# A minibinder on the surface of a blue copper domain

A phenylalanine sits on a loop of the target, a blue (type 1) copper domain-containing protein, right beside a tryptophan. From this aromatic pair, the site runs across a stretch containing two prolines and a histidine to an acidic segment near the N-terminus. The binder is a helical protein of 85 residues.

Target sequence: MTDELAYEPKRIQVEAGTTVTFENIGNVSHTVTAYEDKLPEGAEYFASGGFDSEQVARNAWFGKAGGVISSNETYEQAFEVPGRYEYFCIPHEPAGMVGTVVVGQ

Starting binder: QTIEELFKEFEKLVKEPEVEEKMLNNRKYYDAFNIYVILKEAYENGKKKSLIRNAKRAIKKLKWDDPELKKIRKLLEKMLKKLEQ

The two are predicted to dock like this:
């Protein structure tokens, strides 16, 4: 995650069971928040801060900075279910800060 | 009017109960709040050009389709102009 308001790389492909580490390498804070409607069937919802749904994650962000990944911090997420996962940064969604993980077998 | 006064004006607006509820429940208002966050981040990071550019693009992209949203846009545009000076 960068001060250019981007996940780099924007799209990655991993094997099922891989743990992906999201690192904030800039000074600007970010989140990793799944689009609830854009998960493979059977996949668990995920968000930095450990929220159980997209709406809960968005509510926790508003005014309280819930789920924030600060400079030089990391967020780790294991991807067990094969498929396409789409996620975004809550404060920077209007700037188009979105990413994709494609999980293979 | 200084950029700090504009930030305070925006924050006072968001604290109004009707506006606060819309920021939580209306995607356009939620997005407008987050554009304010990007502008504030730009200010706090020495008017970082990448953040200013991203906020400007986001303002152009959002559909400002009611009078209260248009009022918010005017505040955000004033902040943007101050940062571009």
């Amino acid at each position: 995650m960068t001060d250019e308001l981007a996940y780099e790389p924007k799209r990655i492909q991993v094997e099922a069971g891989t743990t992906v580490t999201f690192e904030n390498i800039g000074n600007v804070s970010h989140t990793v928040t799944a689009y609830e409607d854009k998960l493979p069937e059977g996949a668990e919802y995920f968000a930095s801060g450990g929220f159980d749904s997209e709406q809960v994650a968005r509510n926790a962000w508003f005014g309280k900075a819930g789920g924030v990944i600060s400079s030089n911090e990391t967020y780790e997420q294991a991807f067990e279910v094969p498929g396409r996962y789409e996620y975004f940064c809550i404060p920077h969604e209007p700037a188009g800060m979105v990413g994709t993980v494609v999980v293979g077998q | 009017q200084t950029i700090e006064e504009l930030f305070k004006e925006f924050e006072k607006l968001v604290k109004e109960p009707e506006v606060e509820e819309k920021m939580l429940n209306n995607r356009k208002y939620y997005d407008a709040f987050n554009i304010y966050v990007i502008l504030k981040e730009a200010y706090e990071n020495g008017k970082k050009k990448s953040l200013i550019r991203n906020a400007k693009r986001a303002i152009k992209k959002l559909k400002w389709d009611d009078p209260e949203l248009k009022k918010i846009r005017k505040l955000l545009e004033k902040m943007l102009k101050k940062l571009e000076q």

All structures and binding effects here are computed estimates that only experiments could confirm. Each step makes several binder substitutions at once in the parent, the best design so far, so an outcome belongs to the whole set.

## The aromatic pair and its surroundings

Step 1 makes p.Tyr30Phe, p.Phe33Tyr and p.Trp64Thr, and predicted recognition of the target improves. Binder Tyr30 lay against target Arg58 and Ile90 and hydrogen-bonded to the Arg58 backbone. Phe30 gives up that bond but also touches target Trp61, perhaps settling better among these largely nonpolar surfaces. Binder position 33 stays on target Phe62, and position 64 has no lasting contact either way. This variant becomes the parent.

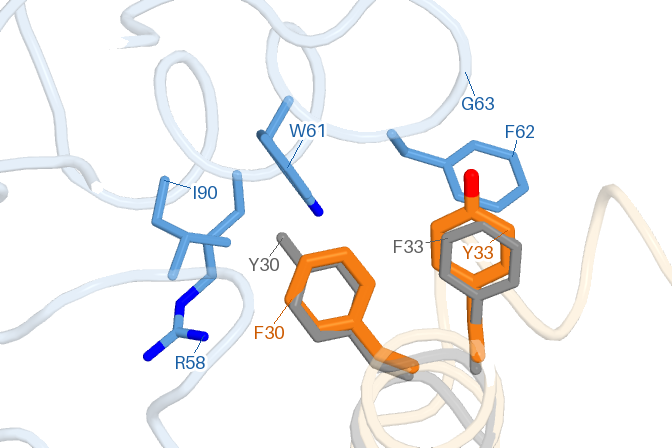
Close-up of p.Tyr30Phe and p.Phe33Tyr, with old side chains gray, new ones orange, and target residues, including Arg58, Trp61, Phe62 and Ile90, blue. Each close-up shows one of several predicted models, with close polar atoms joined by dashes; the text goes by what most predictions agree on, which may be fewer bonds.

Step 2 combines p.Leu24Glu, p.Phe30Tyr and p.Leu51Phe; the computed verdict is strongly detrimental. Binder Tyr30 regains its backbone bond and exchanges target Trp61 for Phe62, while Phe51 adds a contact with target Asp3. Glu24 puts a charge against the Phe62 ring, probably a poor substitute for leucine. Binder Glu20 also loses Phe62, and Ile38 loses target Leu5.

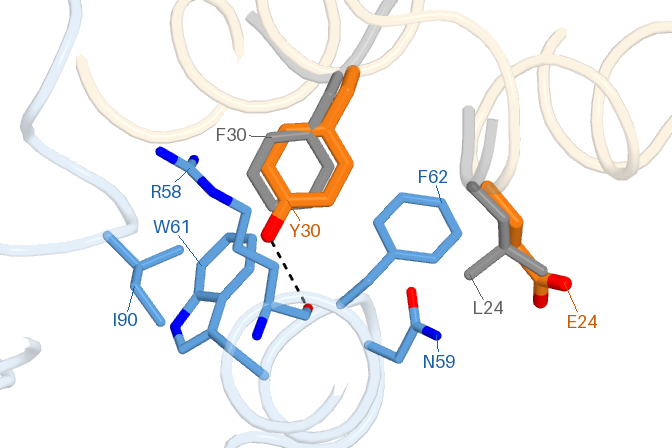
Substitutions p.Phe30Tyr and p.Leu24Glu near target Arg58, Trp61, Phe62 and Ile90.

Step 3, with p.Leu24Met, p.Ile35Leu and p.Glu41Asn, is predicted to bind far less tightly than the parent. No reliable complex emerges, so only the old contacts can guide us. Binder Leu24 and Ile35 covered target Phe62 and Pro94, and their replacements remain hydrophobic. Asparagine, however, may be too short to keep binder Glu41's hydrogen bond to target His92.

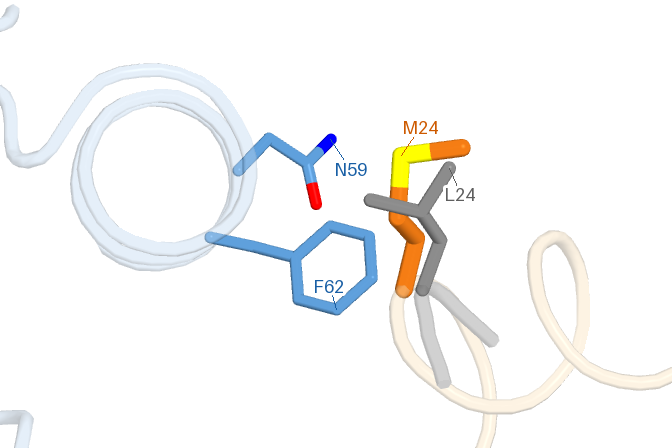
Substitution p.Leu24Met beside target Asn59 and Phe62.

## The middle of the site

In step 4, under p.Arg27Asp, p.Ile38Lys and p.Asn45Glu, expected affinity drops sharply. The binder's placement becomes uncertain. In the parent, binder Arg27 forms salt bridges with target Glu54 and Glu93, which aspartate could repel. Lys38 would bring a charge where isoleucine meets target Leu5 and His92. Binder Asn45 only grazes target Asn27 and Val28.

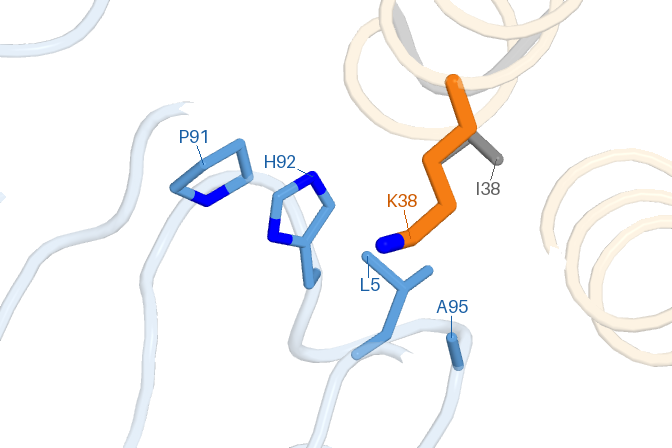
Substitution p.Ile38Lys, laid onto the parent's pose, near target Leu5, Pro91, His92 and Ala95.

Step 5 introduces p.Phe30Leu, p.Asn45Trp and p.Ala58Tyr, giving a much worse predicted binder. Binder Leu30 keeps target Arg58 and reaches Phe62 but loses Trp61 and Ile90. Trp45 rests on target Asn27 and Val28, and Tyr58 stays on Pro94. The added bulk may shift the binder, since its Asp31, Ile38 and Leu51 lose target Pro94, Leu5 and Val28, respectively.

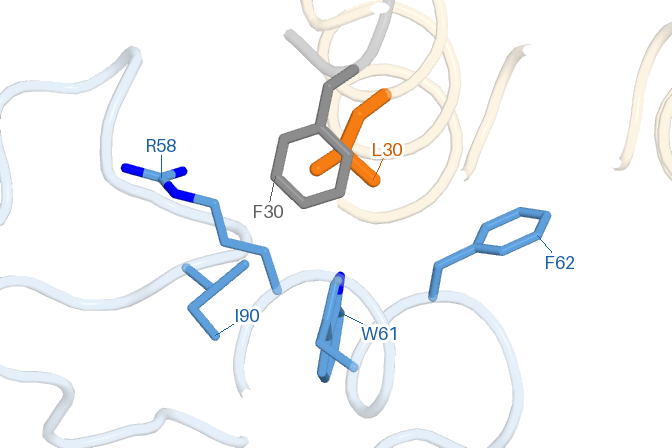
Substitution p.Phe30Leu among target Arg58, Trp61, Phe62 and Ile90.

With p.Leu24Asn, p.Ile38Thr and p.Leu51Phe in step 6, modelled recognition is far poorer. Binder Asn24 still meets target Phe62, but the smaller, more polar Thr38 only skims Leu5, Pro91 and His92. Phe51 again reaches target Asp3. Binder Ser50 gains a hydrogen bond to target Glu4 while Asn54 loses Leu5. Weaker hydrophobic cover over Leu5 is a plausible cost.

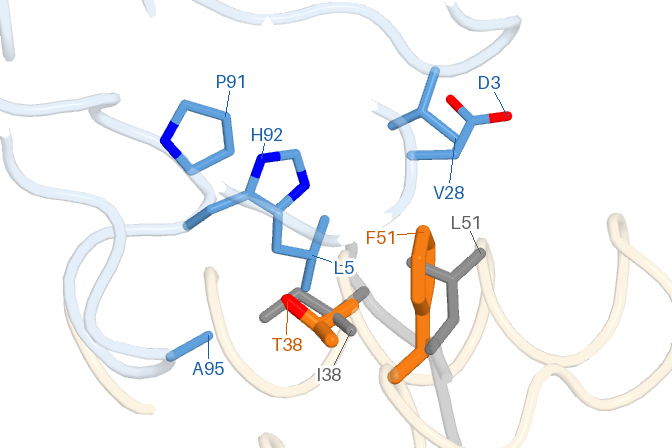
Substitutions p.Leu51Phe and p.Ile38Thr around target Asp3, Leu5, Val28 and His92.

Step 7 brings p.Asp31Tyr, p.Glu41Gln and p.Asn45Leu, and the set is predicted to be very damaging. Binder Tyr31 keeps target Pro94 and removes a like charge near Glu93. Gln41 retains the His92 hydrogen bond but leaves target Val28, which Leu45 only brushes and binder Leu51 also loses. Although binder Ser50 bonds to target Glu4, the salt bridges from binder Arg27 to Glu93 and from Lys48 to Asp3 disappear. Keeping the histidine bond appears insufficient.

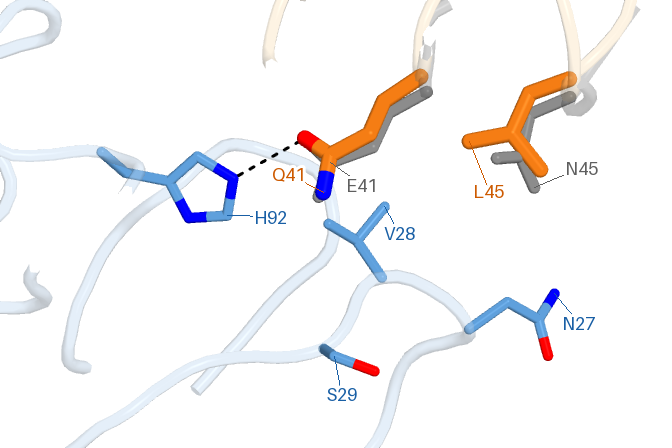
Substitutions p.Glu41Gln and p.Asn45Leu near target Asn27, Val28 and His92.

The step 8 variant, carrying p.Asp31Gly, p.Tyr33Leu and p.Glu41Asp, should bind much more weakly according to the prediction. It finds no dependable position on the target. Glycine could loosen the binder's third helix beside target Pro94, Leu33 removes a ring from against Phe62, and Asp41 keeps its charge but may fall short of His92.

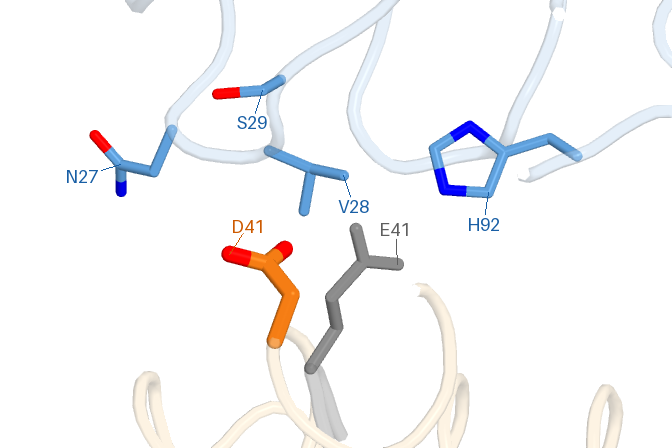
Substitution p.Glu41Asp, laid onto the parent's pose, near target Val28, Ser29 and His92.

## The edges of the site

Under p.Ile38Leu, p.Leu51Tyr and p.Asn54Tyr in step 9, computed affinity falls steeply. Binder Leu38 makes only glancing contact with target Leu5, His92 and Ala95, suggesting that shape matters as well as hydrophobicity. Tyr51 bonds to the target Asp3 backbone but leaves Val28, while Tyr54 keeps Leu5 and Ala95. Binder Lys48 switches its salt bridge from target Asp3 to Glu4, binder Glu41 loses Val28, and Asp31 loses Pro94.

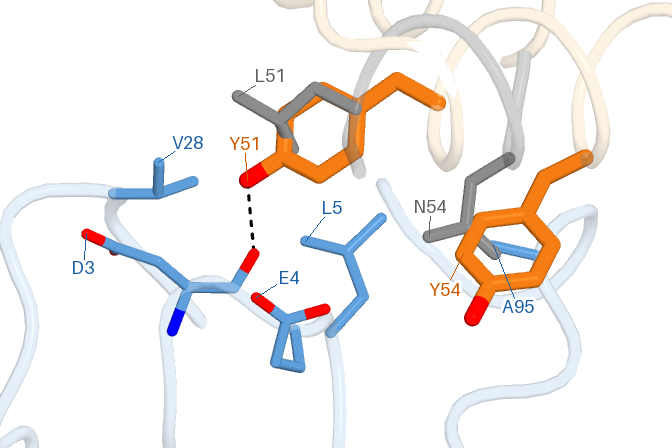
Substitutions p.Leu51Tyr and p.Asn54Tyr near target Asp3, Leu5, Val28 and Ala95.

Step 10 makes p.Val14Ala, p.Glu20Lys and p.Lys48Ser, yielding about as good a predicted binder as the parent. Binder Ala14 loses target Phe62, Lys20 keeps it despite the reversed charge, and Ser48 gives up the salt bridge to target Asp3. These peripheral contacts seem dispensable, at least in this combination. The parent is retained.

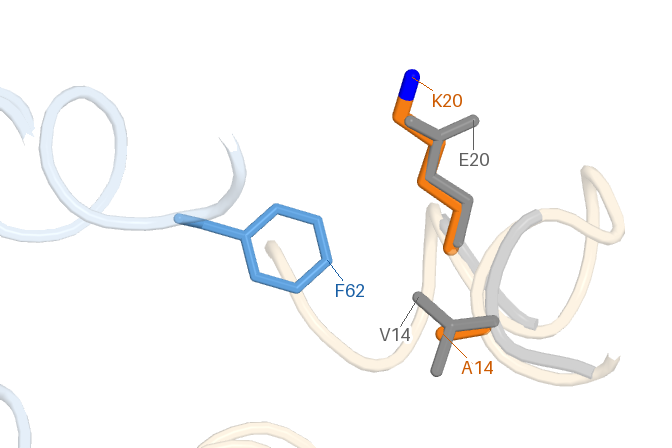
Substitutions p.Glu20Lys and p.Val14Ala beside target Phe62.

In step 11, with p.Asp31Pro, p.Leu51Ile and p.Arg53Leu, predicted recognition is much weaker. The complex cannot be modelled with confidence. Proline lacks a backbone amide hydrogen and could distort the binder helix facing target Pro94. Isoleucine would also reshape binder Leu51's contact with target Leu5 and Val28, whereas Arg53 hardly reaches target Glu4.

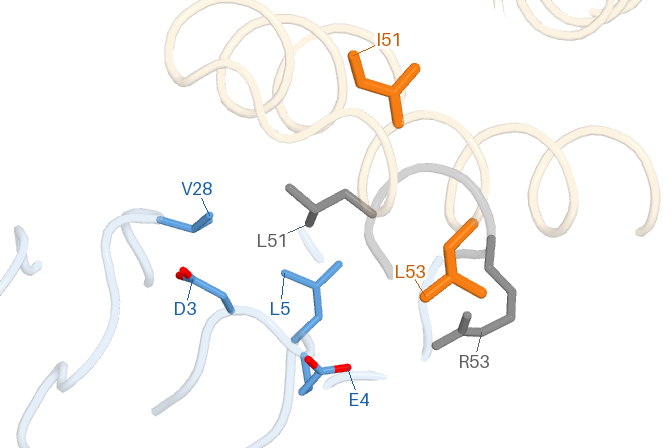
Substitutions p.Leu51Ile and p.Arg53Leu, laid onto the parent's pose, near target Glu4, Leu5 and Val28.

## The binder's third helix against the rings and prolines

Step 12 tries p.Leu24Met, p.Phe30Met and p.Asn34Ile; the computed effect is severely unfavorable. No trustworthy arrangement is found. Binder Asn34 lay against target Pro91 and Pro94, hydrogen-bonding to Trp61 and the Ile90 backbone. Isoleucine cannot make those bonds, and its branched side chain may crowd the prolines. The methionines also replace the binder's ring beside target Trp61 and its leucine on Phe62.

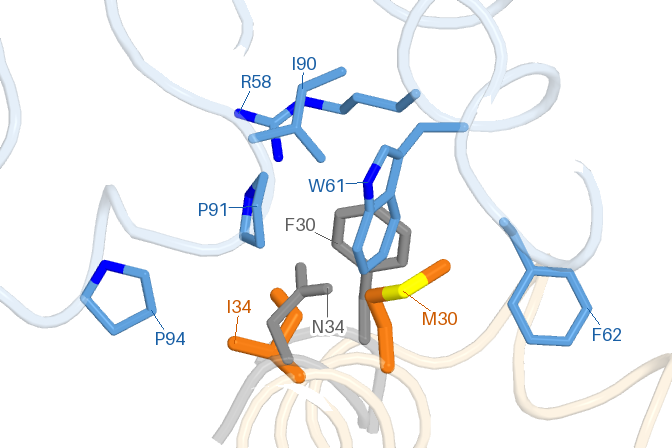
Substitutions p.Asn34Ile and p.Phe30Met near target Trp61, Ile90, Pro91 and Pro94.

Step 13, with p.Asn34Ala, p.Lys47Arg and p.Lys78Arg, is predicted to bind more tightly than the parent. Binder Ala34 keeps target Pro91 and Pro94 without asparagine's hydrogen bonds, so losing those bonds alone is unlikely to explain step 12. A small, helix-favoring residue may simply fit better. Positions 47 and 78 make no steady target contact before or after, though their contribution cannot be excluded. This variant becomes the parent; in it, binder Phe30 and Tyr33 each touch both target Trp61 and Phe62.

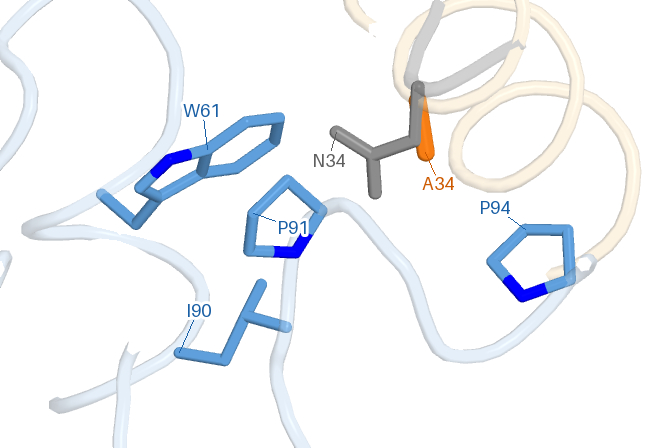
Substitution p.Asn34Ala among target Trp61, Ile90, Pro91 and Pro94.

Under p.Phe30Leu, p.Tyr33Val and p.Asn45Asp in step 14, expected affinity declines greatly. The binder has no well-defined placement. Both binder rings facing target Trp61 and Phe62 become smaller aliphatic groups, which probably leaves that pair poorly covered. Position 45 had only slight contact with target Asn27 and Val28.

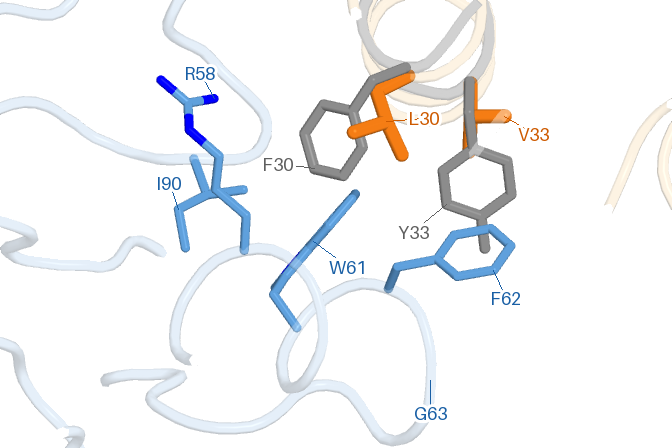
Substitutions p.Phe30Leu and p.Tyr33Val near target Arg58, Trp61 and Phe62.

Step 15 combines p.Phe30Asp, p.Ile35Phe and p.Ile38Trp into a far worse predicted binder. Its position on the target is unresolved. Binder Asp30 would put a charge beside target Trp61, Phe62 and Ile90, while the new rings may be too large for the spaces the isoleucines filled against Pro94, Leu5 and His92.

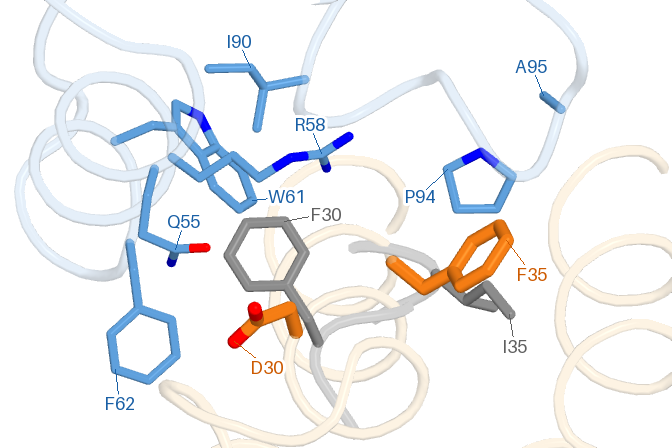
Substitutions p.Phe30Asp and p.Ile35Phe, laid onto the parent's pose, near target Trp61, Phe62, Ile90 and Pro94.

With p.Phe30Met, p.Lys48His and p.Asn54Asp in step 16, modelled recognition is greatly reduced. Binder Met30 keeps target Trp61 and Phe62 but loses Arg58 and Ile90. His48 drops the Asp3 salt bridge and only grazes target Glu4, while Asp54 sets a charge against Leu5 and Ala95. Binder Ile38 loses Leu5, though the Leu24 backbone gains a bond to target Gln55. Since step 10 tolerates losing the salt bridge, positions 30 and 54 are likelier causes.

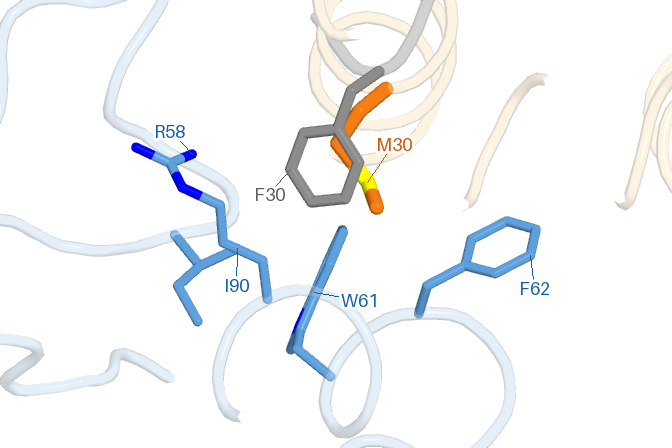
Substitution p.Phe30Met among target Arg58, Trp61, Phe62 and Ile90.

## Around the target's histidine and acidic residues

Step 17 makes p.Arg27Ala, p.Val37Ser and p.Glu41Gln, with a strongly negative computed verdict. Binder Ala27 loses the salt bridge to target Glu93, along with a like-charge approach to Arg58. Ser37 still touches target Trp61 but offers less nonpolar surface. Gln41 again keeps the His92 bond without the close fit against Val28 and His92, and binder Ile38 loses target Leu5. Several modest losses may add up.

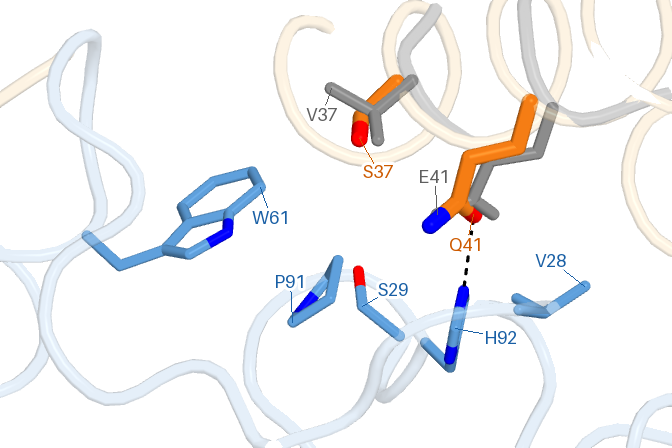
Substitutions p.Glu41Gln and p.Val37Ser near target Val28, Trp61 and His92.

The step 18 variant, with p.Arg27Glu, p.Leu51Lys and p.Ala58Ile, is expected to bind far less tightly. No convincing complex is obtained. Binder Glu27 could repel target Glu93, Lys51 would place a charge against Leu5, and Ile58 may crowd Pro94 where alanine fitted.

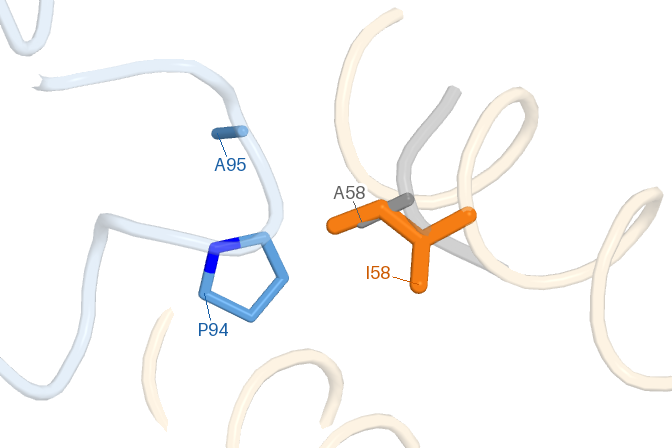
Substitution p.Ala58Ile beside target Pro94 and Ala95.

Under p.Ile35Leu, p.Glu41Tyr and p.Asn45Ser in step 19, predicted affinity goes down a long way. Binder Leu35 keeps target Pro94, and Ser45 has no lasting contact. Tyr41 leaves His92, bonding instead to the target Asp3 backbone and lying against Asp3, Leu5 and Val28. Binder Ile38 moves from Leu5 to Pro94 and Ala95, while binder Asp31 loses Pro94 and Lys48 its close contact with Asp3. The new contacts apparently do not replace the old fit.

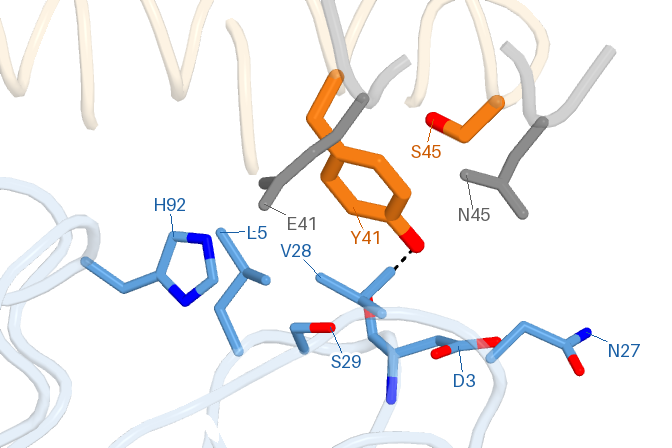
Substitutions p.Glu41Tyr and p.Asn45Ser near target Asp3, Leu5, Val28 and His92.

## The whole interface

The best design is the step 13 variant, carrying p.Tyr30Phe, p.Phe33Tyr, p.Asn34Ala, p.Lys47Arg, p.Trp64Thr and p.Lys78Arg. Its interface is confidently modelled, and it is predicted to bind far better than the starting binder.

Final binder: QTIEELFKEFEKLVKEPEVEEKMLNNRKYFDAYAIYVILKEAYENGRKKSLIRNAKRAIKKLKTDDPELKKIRKLLERMLKKLEQ

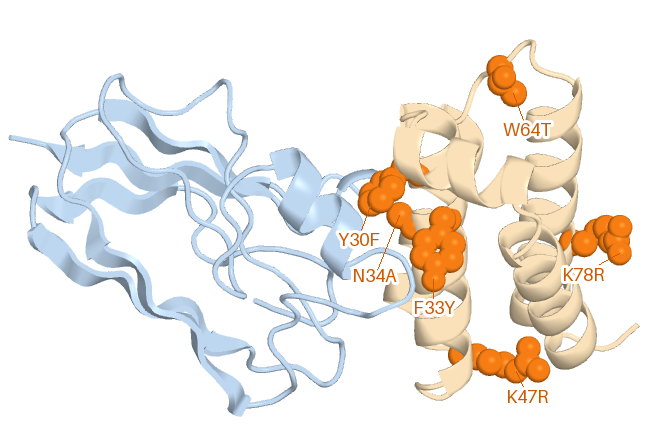
The final complex, with the target pale blue, the binder pale orange and side chains that differ from the start shown as orange spheres.

Because no substitution is tested alone, the preferences are inferences. Around target Trp61 and Phe62, the predictions favor aromatic rings at binder positions 30 and 33, supported by hydrophobic Met23, Leu24 and Val37. Against target Pro91 and Pro94, they favor small residues at binder positions 34 and 58, with Ile35 alongside. Target Leu5 is best covered by binder Ile38 and Leu51, with neutral Asn54 nearby. The favored polar partners are binder Glu41, reaching target His92 while resting on Val28, and binder Arg27, pairing with target Glu93. Binder positions 14, 20 and 48 appear more forgiving.

The predictions argue against new charges on the hydrophobic patches, extra bulk beside the prolines, glycine or proline at binder position 31, and trading a snug nonpolar contact for an extra hydrogen bond.